Student: The target is a lipocalin-like domain-containing protein from an Acidobacteriota bacterium. Its site presents tryptophans and aliphatic side chains on strands, bordered by loops bearing aspartates, serines and prolines. How does an 87-residue minibinder cover such a greasy surface while suiting its polar rim?

Target: MRKYVFGACLVLAASAFGQGARSADPIFGRWMMDQTRSVNNRNGDHAKFPTQHVRILAPEAGGVRNTLADSPTSSPTYSYAAPFDGKDHPDSRTPGKDQTLAHWHLAPDLIVRLQKTDGKASEWVIYTVSSDGKTFTSISWAPSKPDLQDVQVFTRGN

Starting binder: SPDDIELTPEQEKLEVLMVAMQAAVVLGNEEVMEKVFEELKKYGIKDPKEVLKKFEGKQIRVLKAAIEQLEKNGGKLDLEKLVEILR

In silico complex, binder last:
Amino acid sequence: MRKYVFGACLVLAASAFGQGARSADPIFGRWMMDQTRSVNNRNGDHAKFPTQHVRILAPEAGGVRNTLADSPTSSPTYSYAAPFDGKDHPDSRTPGKDQTLAHWHLAPDLIVRLQKTDGKASEWVIYTVSSDGKTFTSISWAPSKPDLQDVQVFTRGN
Amino acid sequence: SPDDIELTPEQEKLEVLMVAMQAAVVLGNEEVMEKVFEELKKYGIKDPKEVLKKFEGKQIRVLKAAIEQLEKNGGKLDLEKLVEILR
Repeated sequence: MRKYVFGACLVLAASAFGQGARSADPIFGRWMMDQTRSVNNRNGDHAKFPTQHVRILAPEAGGVRNTLADSPTSSPTYSYAAPFDGKDHPDSRTPGKDQTLAHWHLAPDLIVRLQKTDGKASEWVIYTVSSDGKTFTSISWAPSKPDLQDVQVFTRGN
Repeated sequence: SPDDIELTPEQEKLEVLMVAMQAAVVLGNEEVMEKVFEELKKYGIKDPKEVLKKFEGKQIRVLKAAIEQLEKNGGKLDLEKLVEILR
């Protein structure tokens, strides 16, 4: 139903926007980095990724569990879960910092995320999936430096 | 971090709309683009190209490039291509 986007404030529509997490959503899966298409330009240096990062997105509690590892054989470096309700939820992975994550599930293949640190916006993220369901892309940037983006491309793994 | 920004609730709404527009353009989702643009009109933006005058940076240049592709018969750009255009 497309009318959630129409006529409502996007913030209000974001809380009712689209549908909750579903196991069939194309965004969910085990995603293997394509290092040749991935570039971390957060520092202006177009840094390459020296290992094949793995990202696992799974449905949890009306939202997503997002788990990242530095390689296919490494233990996860972090994991969080948060609902798709556009509200700030605690991110407990970083001790000593008050970090929150808000997610907007705008379409089955599209998530926007905002991280706040100590109440200030600290990172925007776009998560997308290609129409064939085989490519996941994450674009992230600091709010004060939107031209300096970390672009990570993944292919669906088994 | 010096890159963190305090956003008022109204500034946050605008930023979410801008990010949503960029994402919808990348995906070629014309229905979402239209609905986000209708919300942007409440901030005085009457033409998609006027969005570029309100904001600066590559995020805006990516959006401008994608709008121009759509005006040239609705071409779609994948996200990787949009990033390459603005390097």

Tutor: It begins by laying its first helix across the strands, with binder V16, V19 and A23 over a patch that includes target W104, W124 and I126. Every structure and change in binding here is predicted, not measured. Each step is compared with the reference, the best design so far.

Student: Does L27R in the binder leave binding intact?

Tutor: Yes, and predicted binding improves, making this the reference. On the first helix, leucine touches target D109, L110 and T128. Arginine keeps the L110 contact and forms a salt bridge with D109, which probably suits this acidic edge better.

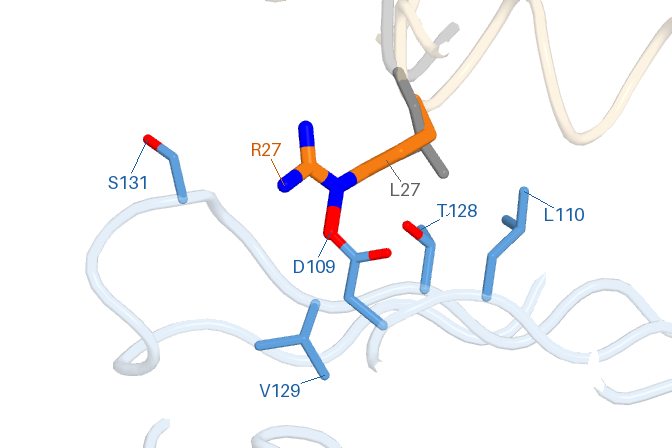
L27R is shown by target D109, L110 and T128, with the old side chain gray, the new one orange and target residues blue. The close-ups each come from a single predicted structure, whose polar contacts are dashed; the text counts only contacts that most of the models share.

Student: Do E6K and R27L reduce the binder's hold?

Tutor: Yes, the predicted hold is greatly reduced. Binder K6, in the opening loop, gains a hydrogen bond to the backbone of target G119, but restoring leucine removes the bridge to target D109, a plausible cost.

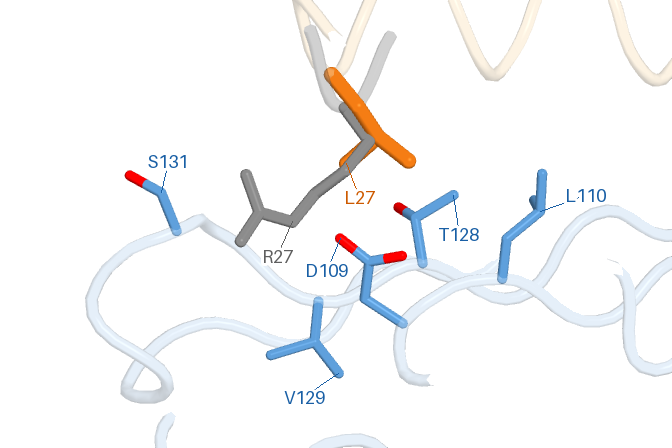
R27L is shown by target D109, L110 and T128.

Student: Does E6K with Y43F enhance binding?

Tutor: No, predicted binding is about the same, so the reference stays. Binder K6 only grazes target G119 and K120, and loop position 43 loses its contact with target C9. Since E6K is tolerated here, R27L looks the likelier cause of the previous loss.

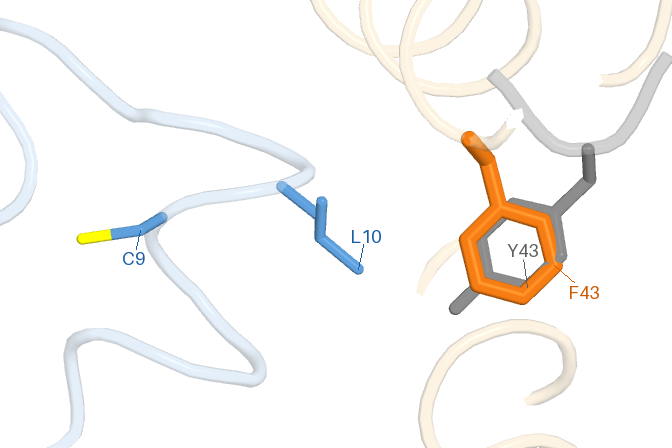
Y43F is shown by target C9 and L10.

Student: Weaker or stronger: the binder with E15Y?

Tutor: Weaker, as modelled. This first-helix position still rests against target W124, and tyrosine adds a hydrogen bond to W141. However, the binder shifts and loses contacts with target L106, L110 and I126, which may outweigh the new bond.

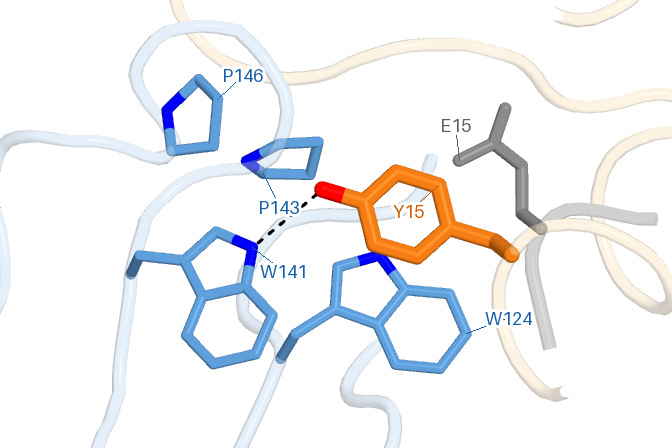
E15Y is shown by target W124 and W141.

Student: Do A20M and Q22Y compromise recognition?

Tutor: No, predicted recognition improves, and both first-helix mutations join the reference. Alanine touches target L106, while methionine also reaches F17 and W104. Tyrosine keeps glutamine's contact with target I126, adds W141 and hydrogen-bonds to Q149. Larger side chains plausibly cover the hydrophobic surface better, though neither can be credited alone.

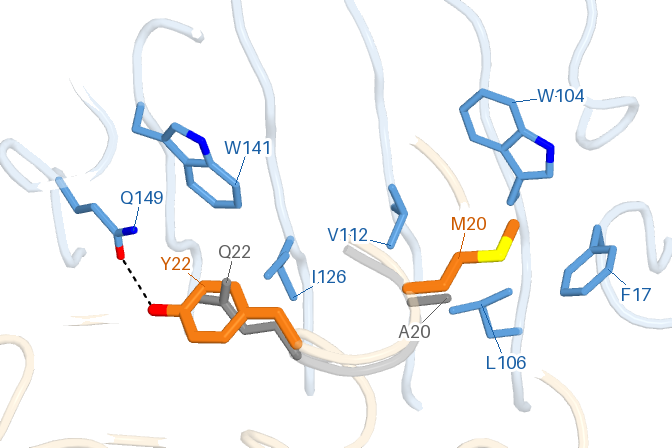
A20M and Q22Y are shown by target W104, L106, I126, W141 and Q149.

Student: Does L86P leave binding intact?

Tutor: Yes, predicted binding is essentially untouched, and the reference stays. The binder's fifth helix loses a contact with target I139. Proline usually disrupts helices, but may matter little so near the chain's end.

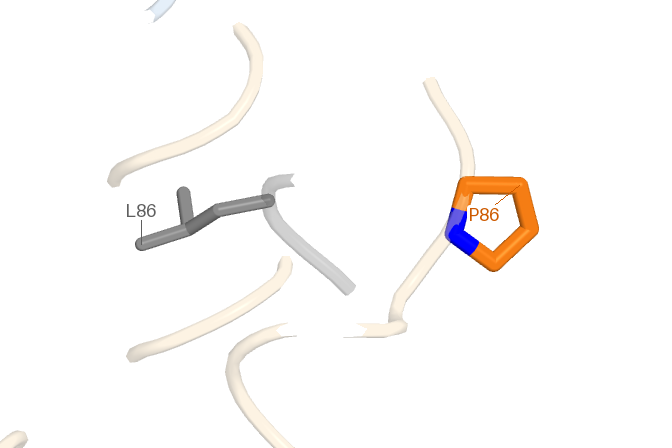
L86P is shown with the old binder laid onto the new pose.

Student: Do D3N and E30D loosen the hold?

Tutor: No, the computed hold is about the same, and neither is kept. In the opening loop, asparagine preserves the hydrogen bonds to target S144 but loses the salt bridge to K145, suggesting that bridge is dispensable. Binder position 30, on the second helix, makes no lasting contact either way.

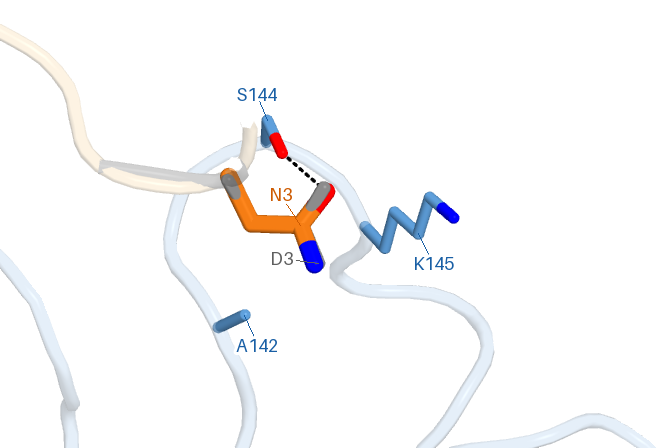
D3N is shown by target A142, S144 and K145.

Student: Does the variant with V16D and P48L enhance binding?

Tutor: Yes, predicted binding improves greatly, and this becomes the reference. The contacts don't explain why. Aspartate lies against target W104 and W124 just as valine does, and position 48, on the binder's third helix, has no steady contact before or after. The pose shifts, bringing binder P2 and E56 against target P146, while binder D3 loses its hydrogen bonds to target S144. The gain belongs to the pair.

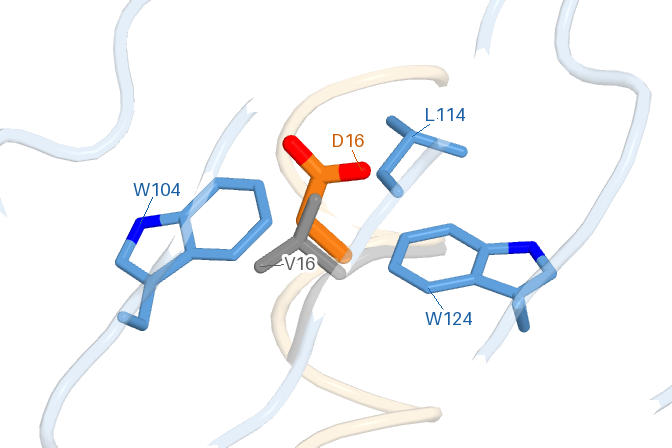
V16D is shown by target W104, L114 and W124.

Student: Is the binder weaker or stronger with Y22F?

Tutor: Weaker, by prediction. Both rings sit against target I126 and W141, so the hydroxyl seems to matter. Its role is unclear, since the current reference shows no hydrogen bond from it to the target.

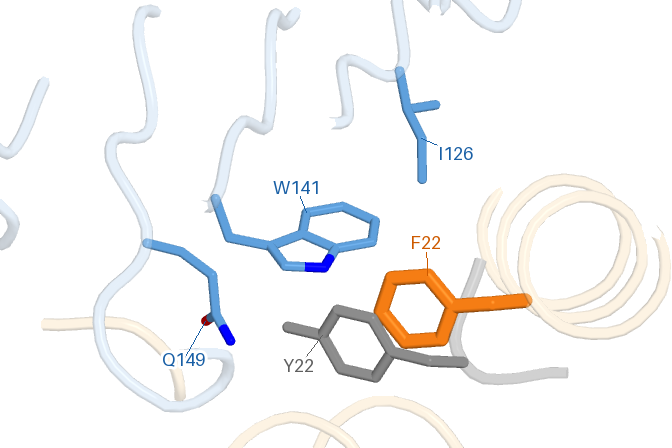
Y22F is shown by target I126, W141 and Q149.

Student: Do E15K and M20K compromise recognition?

Tutor: Yes, predicted recognition suffers severely, and no reliable binding arrangement emerges. In the reference, E15 only brushes target W124, while M20 lies on target W104 and L106. A charge there may be costly, but the two mutations aren't separated.

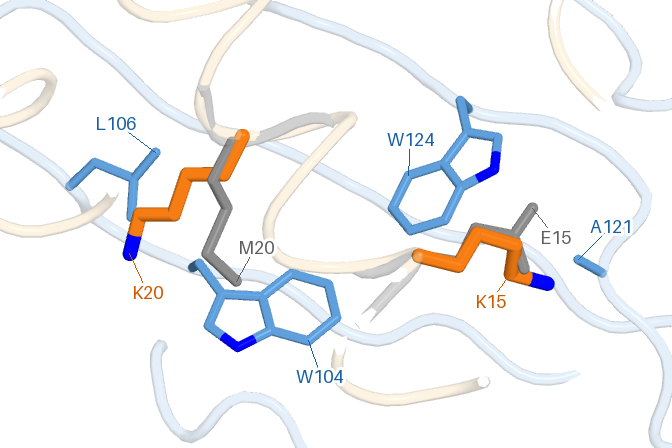
M20K and E15K are laid onto the earlier pose, by target W104, L106 and W124.

Student: Do M20L and E31K leave binding intact?

Tutor: No, they sharply impair modelled binding. Leucine keeps target W104 and L106 and adds F17 and V112, while second-helix position 31 loses a faint contact with target F6. The binder shifts, and its R27 leaves target T128 and S131. Extra local contacts may not repay disruption elsewhere.

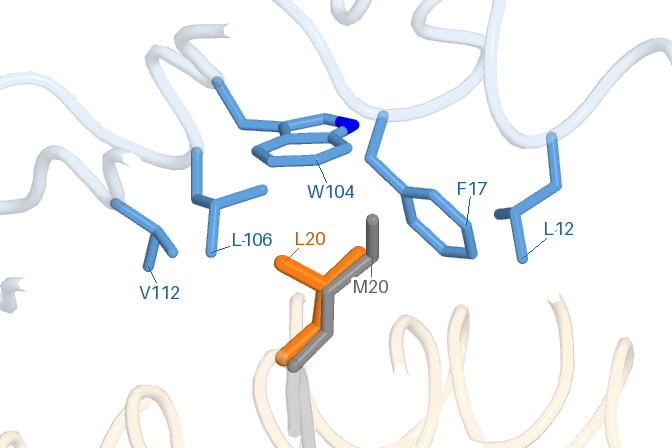
M20L is shown by target F17, W104, L106 and V112, with the old binder laid onto the new pose.

Student: Do D3E and E15V reduce the hold?

Tutor: Yes, the expected hold is much reduced. Glutamate adds a hydrogen bond to target S144, and position 15 still just skims target W124. Those contacts explain little, though binder P2 and E56 both leave target P146, which may contribute.

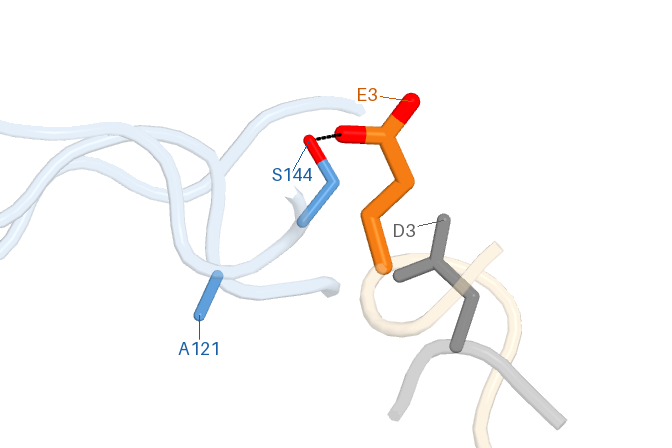
D3E is shown by target A121 and S144, with the old binder laid onto the new pose.

Student: Does Y22N with E56T enhance binding?

Tutor: No, predicted binding falls steeply, and the binder cannot be placed with confidence. Asparagine lacks the ring that covers target I126 and W141, and threonine replaces a loop residue touching target P146. Either could matter.

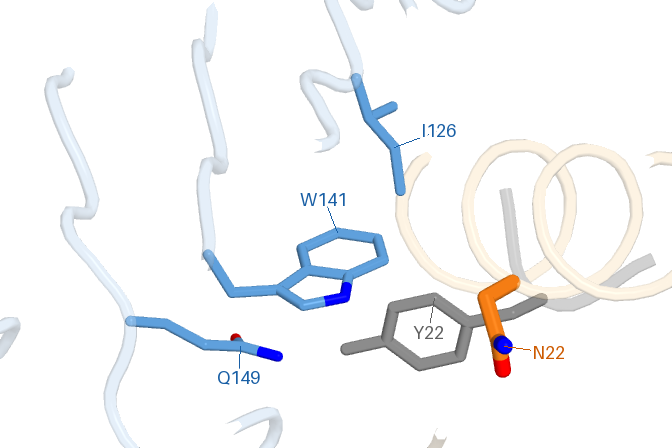
Y22N is laid onto the earlier pose, by target I126, W141 and Q149.

Student: Weaker or stronger with Y22G and R27M?

Tutor: Far weaker in the prediction, with no trustworthy pose. Glycine removes the ring and tends to destabilize helices. Methionine cannot reproduce arginine's salt bridge to target D109 or its hydrogen bond to the V129 backbone. Two anchors probably go at once.

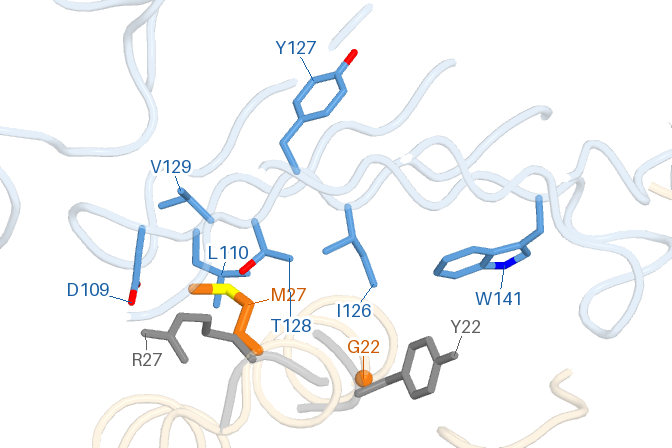
R27M and Y22G are laid onto the earlier pose, by target D109, I126, V129 and W141.

Student: Do N29F and Q59I compromise recognition?

Tutor: Yes, computed recognition is badly compromised, leaving the pose uncertain. In the reference, loop residue N29 hydrogen-bonds to target D109, and fourth-helix Q59 touches target W141. Phenylalanine's side chain cannot make that bond, though Q59I may share the blame.

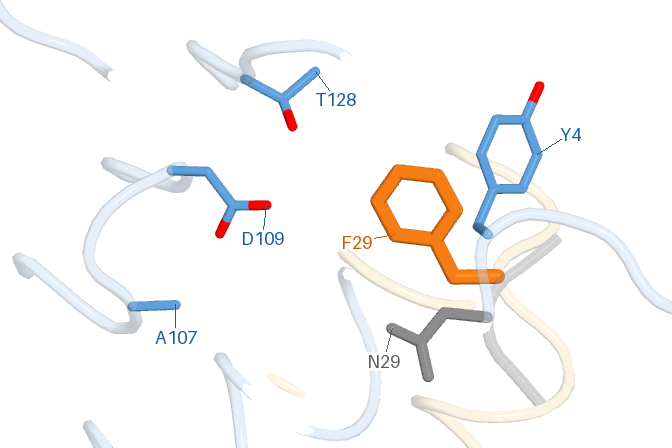
N29F is shown by target A107, D109 and T128.

Student: Does K58Y leave binding intact?

Tutor: No, it impairs predicted binding. The fourth-helix lysine hardly reaches target D147, and tyrosine finds no steady partner. Lost long-range charge attraction is possible, but the contacts don't settle it.

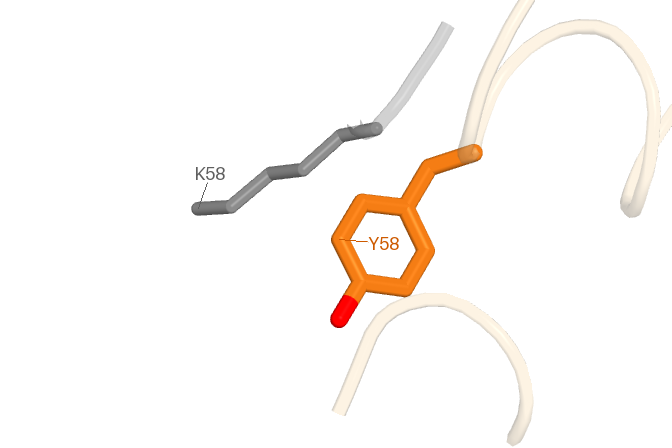
K58Y is shown with no target residue close enough to draw.

Student: Does A23K reduce the hold?

Tutor: Yes, the modelled hold drops sharply, with no dependable pose. This first-helix alanine nestles against target L110 and I126, where a long, charged side chain probably finds neither room nor a partner.

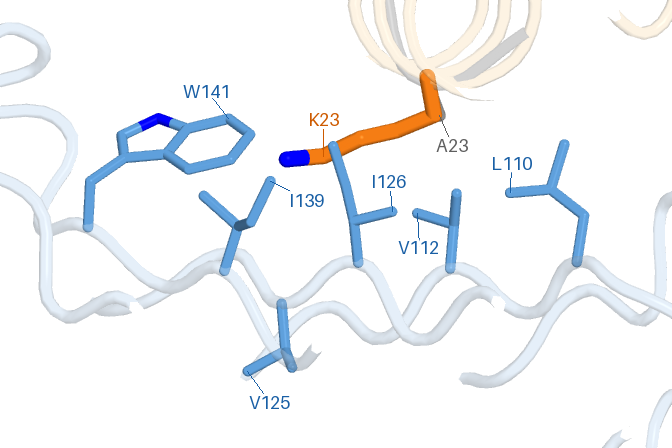
A23K is laid onto the earlier pose, by target L110, V112 and I126.

Student: Does K35E enhance binding?

Tutor: No, predicted binding is essentially unaltered, and the reference stays. Neither side chain at this second-helix position steadily contacts the target, which may be why reversing the charge is tolerated.

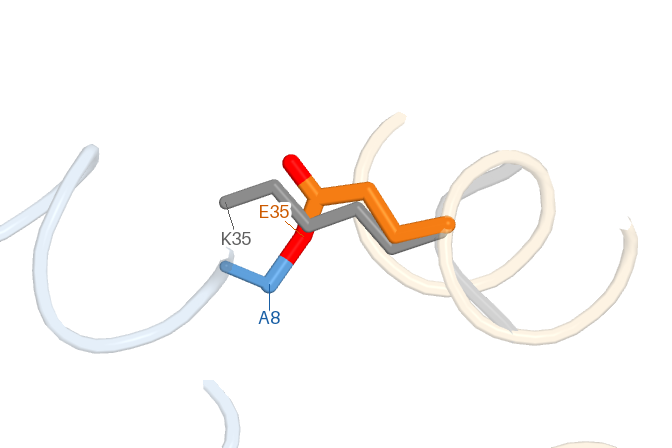
K35E is shown by target A8, with the old binder laid onto the new pose.

Student: Which design is best overall?

Tutor: The one carrying V16D, A20M, Q22Y, L27R and P48L. It is predicted to bind far better than the start, with a confidently modelled interface.

Its sequence: SPDDIELTPEQEKLEDLMVMMYAAVVRGNEEVMEKVFEELKKYGIKDLKEVLKKFEGKQIRVLKAAIEQLEKNGGKLDLEKLVEILR

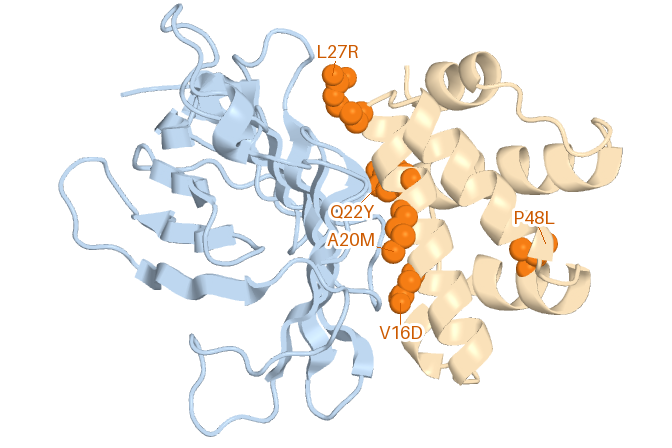
The final complex shows the target in pale blue, the binder in pale orange and the changed side chains as orange spheres.

Student: So what does this target want from a binder?

Tutor: The predictions favor a helix that covers the hydrophobic strands and offers polar partners at the rim. On the binder, that means tyrosine at 22 against target I126 and W141, a small alanine at 23 against target L110 and I126, and arginine at 27 pairing with target D109, which binder N29 also hydrogen-bonds. Binder V19 and M20 supply nonpolar cover for the tryptophans, and binder D16 lies against them too. The support for M20, N29 and D16 comes only from paired mutations, and V19 is untested.

The predictions disfavor lysine at 23, tyrosine at 15 or 58, and even removing the hydroxyl at 22. Paired mutations that replace binder M20, R27 or N29 also fare poorly. An added contact deserves caution whenever the binder shifts and gives up others.